# Designing a minibinder against a Nocardiaceae MaoC-like domain-containing protein

Target sequence: MTASTTTSTTVASPADLLTYVGKPLGTSRWRHITQPDVDQFAKATGDEQWIHVDVERAKTGPFGGTIAHGYMTLSLVAPLFDDILKVENLGMGVNYGLNKTRFPAPVPVGSRVRLSATVANAEEIKGGVQIVASITIEREGGDKPVCIAEAVLRYYD

Starting binder: MTKLEELKRFFSKEFKSPEELVGEILGQVLQFDFDDSYKELFEAVFEVLKEEYGLSKEEIFEIFYDALLRLLDEEEAEEVFEILEKMYDER

Predicted complex (target, then binder):
């Protein structure tokens, strides 16, 4: 039994992120992927394919059970990124966009996933700093990421 | 019941034709990177196609190739086809 392995980076201001290009930011907590959460996502988006929501049918299907939507896994970037980067003296943080996203492996419902990230790029913008974070979401016990993404994040003074 | 037997029963029950079975399973799997981790899954598909539909290897792989071309570009389809053929030949 081990304690949480969350690691994080704290910077004194948005400007300090300019010095983090190429550096890892940390690793988030594990997030448990549950059927109720997947059901809510399916209902909210209208993506109610049986591989996500039909537990009985999925048990004998190609994945041995239901799987989370790739887009649900991607949506976890926002809450999990808060575990790994704290920006002090921050006016506002904005999830500005994404560049590239892939889903190399499925996420079986019941799995735990966690996020890690590295700063791929950082640049000064009017009123703050923009970074590109190279994000990996991994599944506990998996050997391939379940999501890889480039998140574009803005931090304003 | 073994995992293989469970998959075979599911496939026989859920799909009306070889084309439907192959297309659905490939469509689900190809959302993700394709590699030999799906070997057991495709063993079940191959066995249903041979045992229940009486298909030869050539007929099976015509169906797979047609489905792959609907789902992937030609270069990607050829890569996956080679992996599937290796799976078939090594069983």
């Amino acid at each position: 039994m081990t304690a949480s392995t969350t690691t994080s980076t704290t910077v004194a201001s948005p400007a300090d992120l300019l010095t983090y290009v190429g550096k890892p930011l940390g690793t988030s907590r594990w997030r448990h992927i549950t059927q109720p959460d997947v059901d809510q996502f399916a209902k909210a988006t209208g993506d109610e394919q049986w591989i996500h929501v039909d537990v009985e049918r999925a048990k004998t299907g190609p994945f041995g059970g239901t799987i989370a939507h790739g887009y649900m896994t991607l949506s976890l970037v926002a809450p999990l990124f808060d575990d790994i980067l704290k920006v002090e003296n921050l006016g506002m943080g904005v999830n500005y966009g994404l560049n590239k996203t892939r889903f190399p492996a499925p996420v079986p419902v019941g799995s735990r996933v966690r996020l890690s990230a590295t700063v791929a790029n950082a640049e000064e913008i009017k009123g703050g700093v923009q970074i590109v974070a190279s994000i990996t979401i991994e599944r506990e016990g998996g050997d391939k990421p379940v999501c890889i993404a480039e998140a574009v994040l803005r931090y304003y003074d | 019941m073994t995992k293989l037997e469970e998959l075979k029963r599911f496939f026989s029950k859920e799909f009306k034709s070889p084309e439907e079975l192959v297309g659905e399973i490939l469509g689900q799997v190809l959302q993700f990177d394709f590699d030999d981790s799906y070997k057991e899954l495709f063993e079940a598909v191959f066995e249903v196609l041979k045992e229940e539909y009486g298909l030869s290897k050539e007929e099976i792989f015509e169906i797979f190739y047609d489905a792959l071309l609907r789902l992937l570009d030609e270069e990607e389809a050829e890569e996956v086809f080679e992996i599937l053929e290796k799976m078939y030949d090594e069983r």

All structures and binding effects here are computed by a model rather than measured, so experiments might show something different.

## 1. What does p.Gln31Phe + p.Tyr38His do to the binder?

Prediction: Computed binding goes down, leaving the starting design as the incumbent, the best so far. Binder Gln31, in helix 2, only grazes target Ile51 and Phe103, while binder Tyr38, in a loop, brushes target Phe63 and Pro106. The mutant cannot be placed reliably on the target, and such light contacts do not explain why.

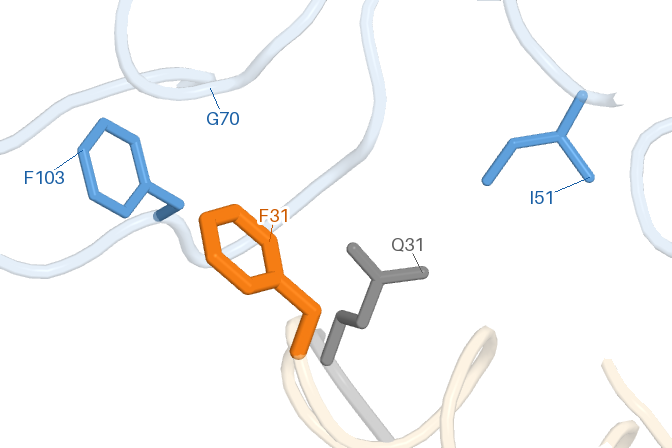
Replacement p.Gln31Phe near target Ile51, Gly70 and Phe103, with the old side chain gray, the new one orange and target residues blue. In every panel, a dashed line is a polar contact in that particular model; the text follows the consensus of the predictions, so the two can differ.

## 2. How does p.Ile25His + p.Asp33Ser fare?

Prediction: The pair is predicted to be severely damaging. Binder Ile25, in helix 2, rests against target Pro62. The binder's loop residue Asp33 forms a salt bridge with target Arg102 and meets target Pro104 through packing and a backbone-to-backbone hydrogen bond. The mutant has no dependable binding position, and either replacement could be responsible.

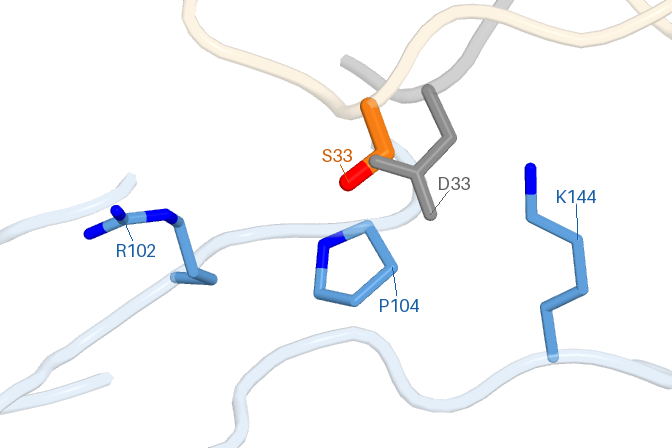
Replacement p.Asp33Ser with target Arg102, Pro104 and Lys144.

## 3. What follows from p.Val29Pro + p.Leu41Phe?

Prediction: This mutant is predicted to bind far worse. Binder Val29 skims target Phe63, and binder Leu41, in helix 3, lies against target Pro62. The mutant's placement is uncertain. Proline lacks a backbone amide hydrogen and may disturb helix 2, though the bulkier phenylalanine could also contribute.

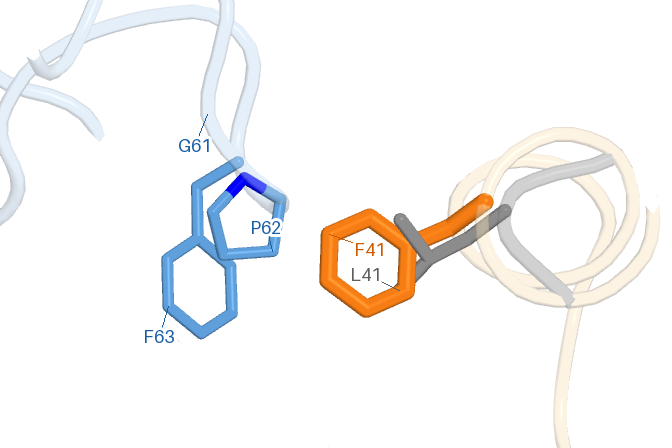
Replacement p.Leu41Phe, laid onto the incumbent's pose, with target Gly61, Pro62 and Phe63.

## 4. What is the effect of p.Phe10His?

Prediction: It is predicted to be tolerated, with little change, and the incumbent stays. Binder Phe10, in helix 1, packs against target Trp50, Arg57, Thr60 and Gly61. Histidine keeps only Thr60 of these, but adds a hydrogen bond to it. The polar gain may roughly offset the lost packing.

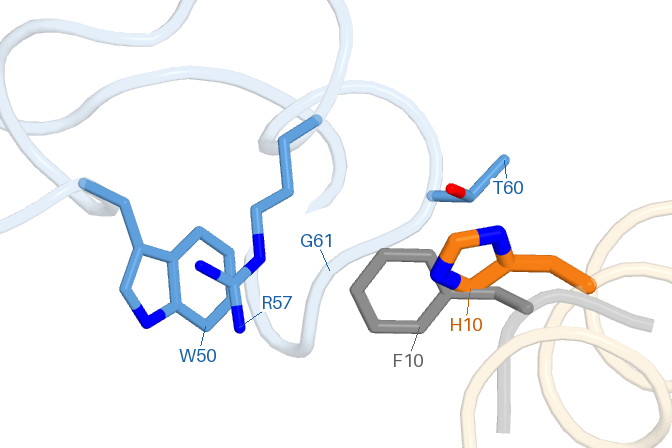
Replacement p.Phe10His among target Trp50, Arg57, Thr60 and Gly61.

## 5. How does the binder respond to p.Tyr38Glu?

Prediction: Computed binding goes down sharply. Binder Tyr38 makes only glancing contact with target Phe63 and Pro106, yet glutamate leaves no reliable model of the complex. A charge may be unwelcome beside these nonpolar residues, or tyrosine may support the binder's own loop. The contacts cannot settle this.

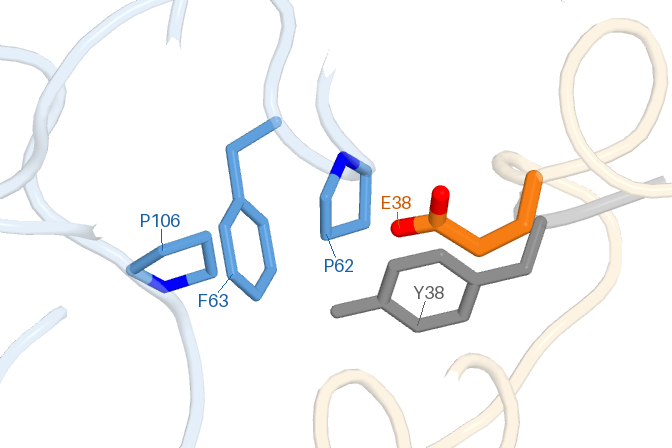
Replacement p.Tyr38Glu near target Pro62, Phe63 and Pro106.

## 6. What happens with p.Lys3Arg + p.Glu14Tyr?

Prediction: The pair is predicted to be advantageous, and this mutant becomes the incumbent. In binder helix 1, Lys3 has no stable target partner, whereas Arg3 hydrogen-bonds to the backbone of target Gly61 and Pro62. Arginine's several donors suit exposed loop carbonyls. Binder Tyr14 trades glutamate's salt bridge with target Arg57 for packing against it, and binder Phe10 now also reaches target Pro62. Neither replacement can be credited alone.

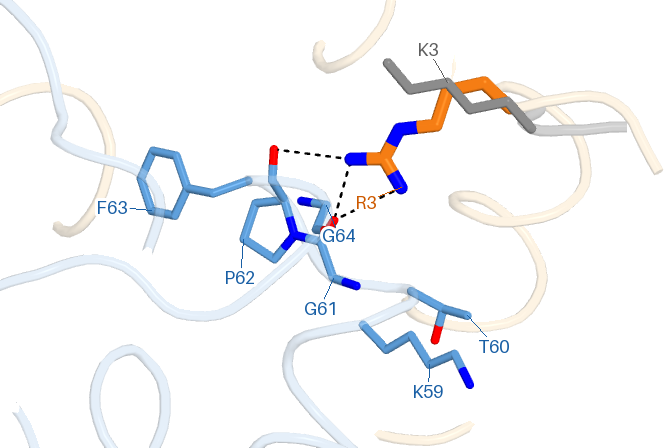
Replacement p.Lys3Arg beside the target stretch from Lys59 to Gly64.

## 7. What does p.Phe10His do in this incumbent?

Prediction: Computed binding goes up, and the replacement is carried forward. Binder His10 loses phenylalanine's contact with target Pro62 but keeps target Trp50, Arg57, Thr60 and Gly61, adding hydrogen bonds to Thr60 and the Arg57 backbone. In mutant 4, the same replacement sacrifices most of that packing. Binder Arg3 and Tyr14 may position helix 1 so that histidine can both pack and bond.

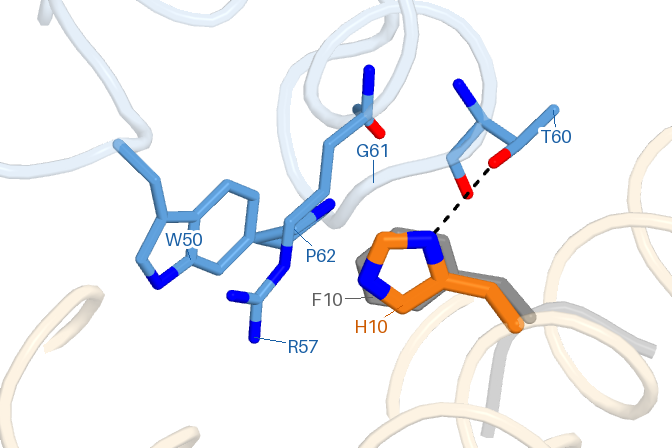
Replacement p.Phe10His with target Trp50, Arg57, Thr60, Gly61 and Pro62.

## 8. How does p.Asp35Asn + p.Tyr38Phe compare?

Prediction: The mutant is predicted to bind much worse than the incumbent. The binder's loop residue Asp35 forms a salt bridge with target Lys144, which neutral asparagine hardly reaches. Binder Phe38 still brushes target Phe63 but loses tyrosine's faint contact with target Pro106. The lost charge pair is a plausible cause, although the missing hydroxyl may matter too.

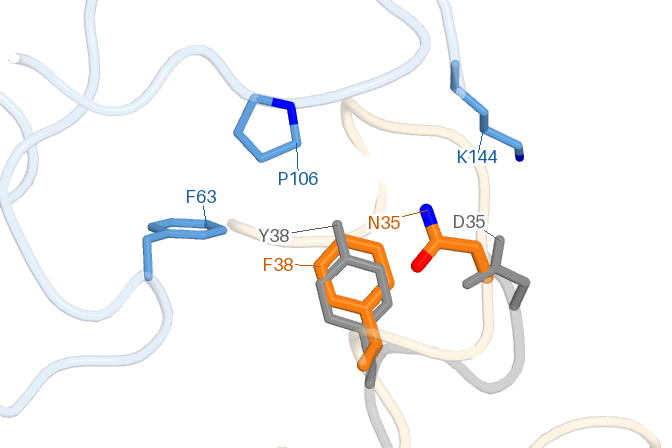
Replacements p.Asp35Asn + p.Tyr38Phe with target Phe63, Pro106 and Lys144.

## 9. What comes of p.Glu6Asp + p.Phe32Tyr?

Prediction: Together they are predicted to be damaging. Binder position 6, in helix 1, touches target Thr60 with either acid. At binder loop position 32, both rings contact target Phe63, Ile67 and Phe103 through Pro106. Binder Ile25 and Val29 even gain packing against target Pro62 and Phe63, respectively. The contacts do not explain the decline, though a hydroxyl might be costly in this nonpolar patch.

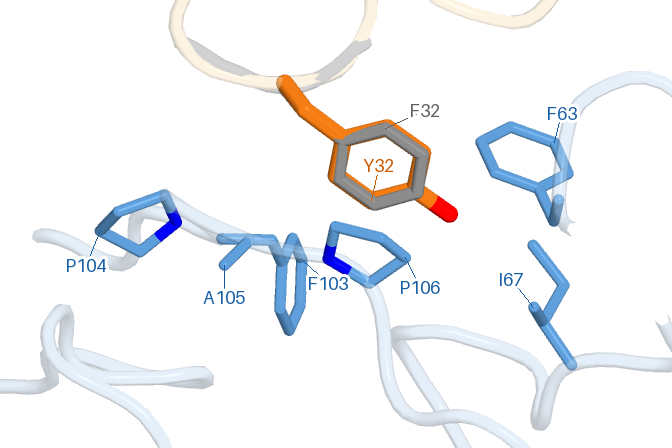
Replacement p.Phe32Tyr with target Phe63, Ile67 and Phe103 through Pro106.

## 10. What does p.Leu41Trp change?

Prediction: Computed binding goes down. Binder Trp41 keeps leucine's packing against target Pro62, hydrogen-bonds to that residue's backbone and reaches target Phe63. Binder Leu7 and Phe11 also come into contact with target Pro62. Added contacts thus need not help, perhaps because fitting such a large ring strains the binder.

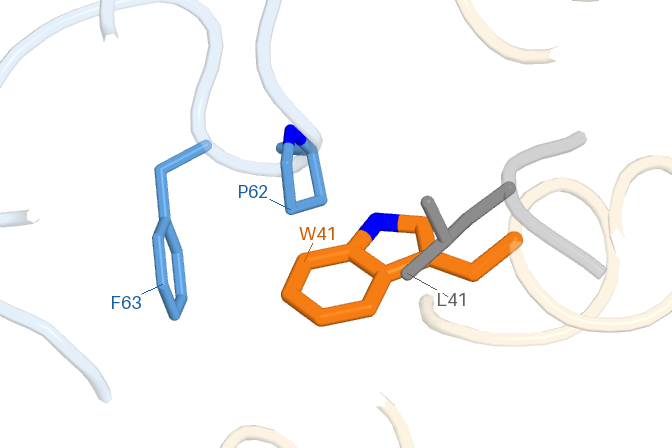
Replacement p.Leu41Trp beside target Pro62 and Phe63.

## 11. Where does p.Asp33Leu + p.Asp35Glu lead?

Prediction: This mutant is predicted to bind worse. Binder Leu33 retains the packing and backbone hydrogen bond with target Pro104 but loses the salt bridge to target Arg102. Binder Glu35 preserves the bridge to target Lys144 and adds packing there. Leaving target Arg102 without this partner may cost something, as may lengthening the acid.

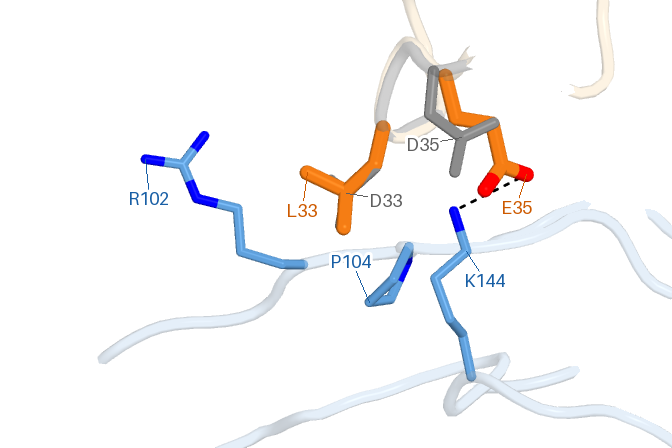
Replacements p.Asp33Leu + p.Asp35Glu with target Arg102, Pro104 and Lys144.

## 12. How does p.Asp33Tyr fare?

Prediction: Computed binding is about unchanged, so the incumbent remains. Binder Tyr33 packs against target Arg102 in place of the salt bridge and keeps both interactions with target Pro104. Binder Ile25 gains contact with target Pro62. The bridge appears replaceable, possibly because an aromatic ring against arginine compensates.

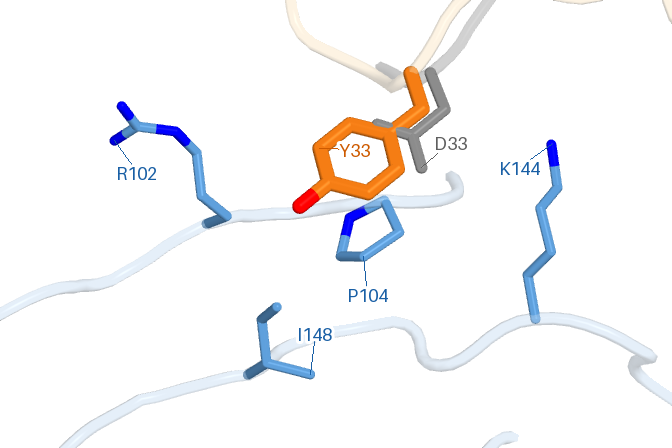
Replacement p.Asp33Tyr near target Arg102, Pro104, Lys144 and Ile148.

## 13. What is the effect of p.Arg3Glu + p.Asp33Glu?

Prediction: The combination is predicted to be highly damaging. Binder Glu3 cannot donate arginine's hydrogen bonds to target Gly61 and Pro62, and finds no lasting partner. Binder Glu33 loses the bridge to target Arg102 despite keeping its charge. It still holds target Pro104 and adds a backbone hydrogen bond with target Lys144, while binder Ile25 picks up target Pro62. The losses seem to outweigh these gains.

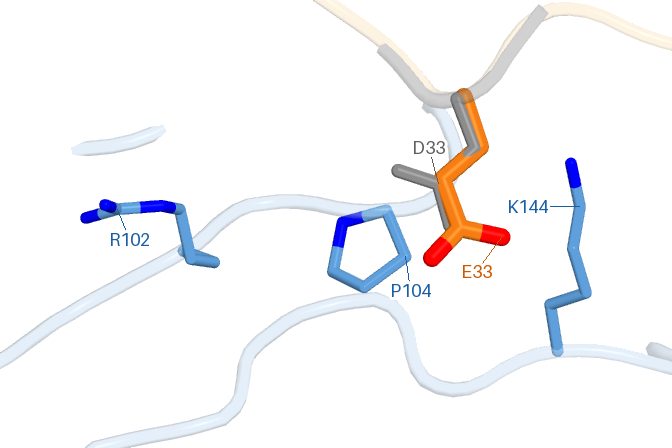
Replacement p.Asp33Glu with target Arg102, Pro104 and Lys144.

## 14. What happens with p.Arg3Met + p.Tyr14Lys?

Prediction: Computed binding goes down steeply. No trustworthy bound arrangement emerges, so the new contacts are unknown. Methionine's side chain cannot reproduce binder Arg3's hydrogen bonds to target Gly61 and Pro62, and lysine would bring a like charge to where binder Tyr14 meets target Arg57. Either could unsettle helix 1 on the target.

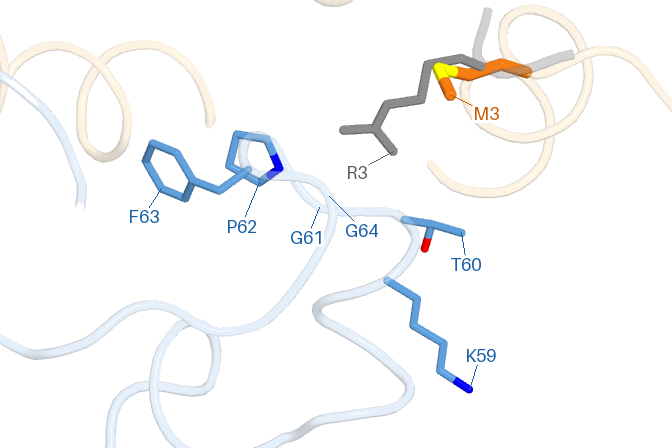
Replacement p.Arg3Met alongside target Lys59 through Gly64.

## 15. What follows from p.Phe15Trp + p.Phe32Leu?

Prediction: The mutant is predicted to bind worse. In a binder loop, Phe15 only grazes target Arg57, whereas Trp15 leans on target Trp50. Binder Leu32 keeps target Phe63 and Pro104 through Pro106 but loses target Ile67 and Phe103. Leucine may cover this patch less fully, although tryptophan's share of the outcome is unknown.

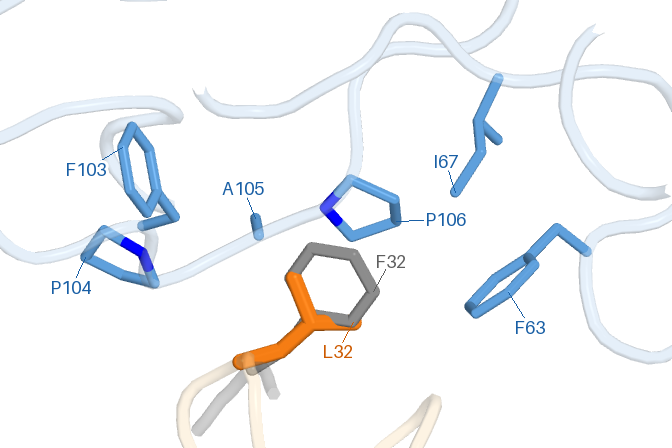
Replacement p.Phe32Leu among target Phe63, Ile67 and Phe103 through Pro106.

## 16. How does p.Gln28Ile + p.Leu41Ile compare?

Prediction: This mutant is predicted to bind better and becomes the incumbent. In helix 2, binder Ile28 keeps glutamine's contacts with target Ile51 and Phe63 and adds target Trp50. Binder Ile41 sits against target Pro62, as leucine does. A nonpolar side chain plausibly suits the hydrophobic surface facing position 28, but neither replacement is tested separately.

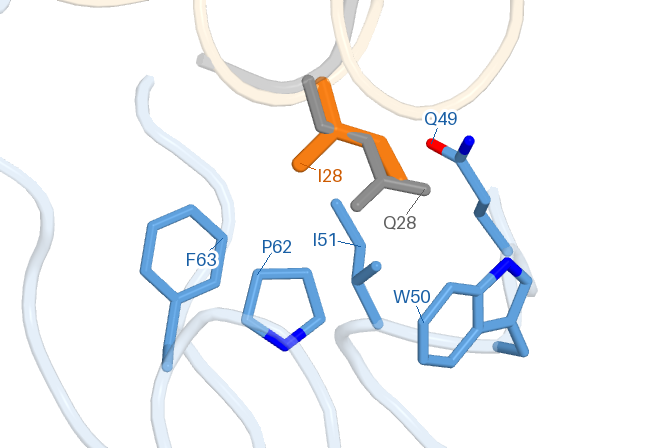
Replacement p.Gln28Ile with target Gln49, Trp50, Ile51, Pro62 and Phe63.

## 17. What comes of p.Ile28Trp + p.Phe32Tyr?

Prediction: Computed binding goes down a long way. Binder Trp28 retains target Ile51 and Phe63 but exchanges target Trp50 for the polar Gln49. Binder Tyr32 loses target Ile67. Tryptophan may be too bulky, and tyrosine also appears in the unfavorable mutant 9, but neither mutant isolates it.

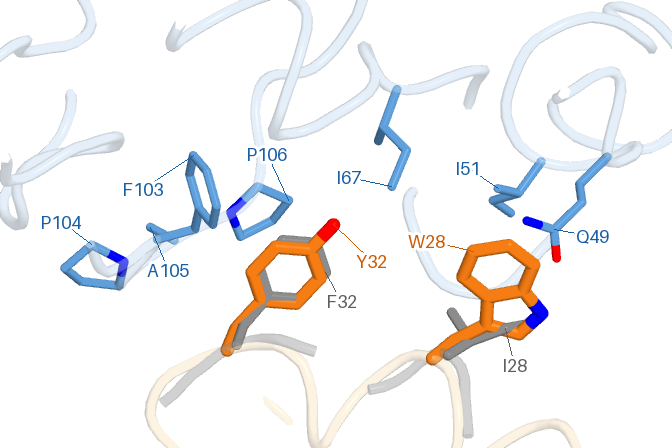
Replacements p.Ile28Trp + p.Phe32Tyr near target Gln49, Ile51, Ile67 and Phe103 through Pro106.

## 18. What does p.His10Trp change?

Prediction: It is predicted to be damaging. Binder Trp10 keeps histidine's packing partners and its hydrogen bond to the target Arg57 backbone, and adds target Pro62. Its hydrogen bond to target Thr60 is lost, although binder Arg3 gains one to that residue's backbone. Histidine's compact ring, with two nitrogens, may match this site more closely.

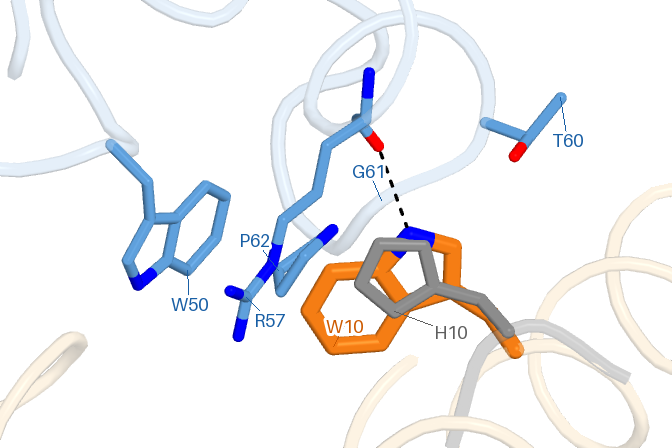
Replacement p.His10Trp with target Trp50, Arg57, Thr60, Gly61 and Pro62.

## The final design

The best design overall is mutant 16: MTRLEELKRHFSKYFKSPEELVGEILGIVLQFDFDDSYKEIFEAVFEVLKEEYGLSKEEIFEIFYDALLRLLDEEEAEEVFEILEKMYDER

It carries p.Lys3Arg + p.Phe10His + p.Glu14Tyr + p.Gln28Ile + p.Leu41Ile. It is predicted to bind far better than the starting binder, and its interface is modelled with confidence.

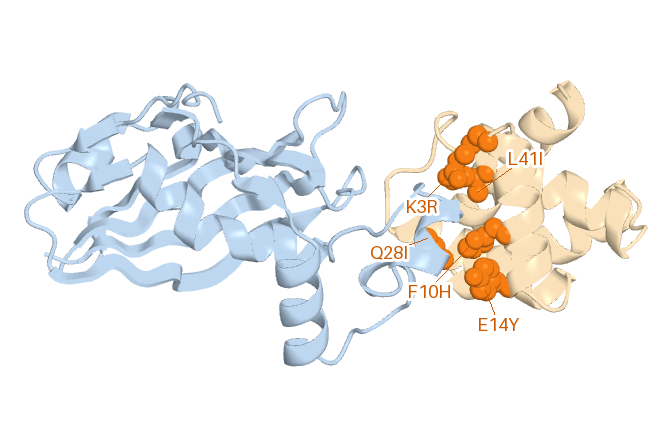
The final complex, with the target pale blue, the binder pale orange and side chains that differ from the start as orange spheres.

## What this target wants from a binder

Along binder helix 1, the predictions favor side chains that hydrogen-bond to and pack against the target stretch from Arg57 to Pro62. Binder Arg3 supplies donors for the target backbone and Tyr14 supplies a ring beside target Arg57. With that pair present, His10 is preferred to phenylalanine or tryptophan.

At the hydrophobic surface around target Phe63, they favor nonpolar side chains of moderate size: binder Ile28 against target Trp50 and Ile51, binder Phe32 against target Ile67 and Pro104 through Pro106, and binder Ile41 against target Pro62. Nearby, they favor keeping binder Asp35 opposite target Lys144. Binder position 33 holds target Pro104 through its backbone and can engage target Arg102 with either aspartate or tyrosine.

The predictions argue most directly against tryptophan at binder positions 10 and 41 and glutamate in place of Tyr38. Paired replacements give less specific warnings against removing binder Arg3, altering Phe32, or introducing tryptophan at 28 or proline at 29. Overall, they favor matching each site's size and polarity over simply adding contacts.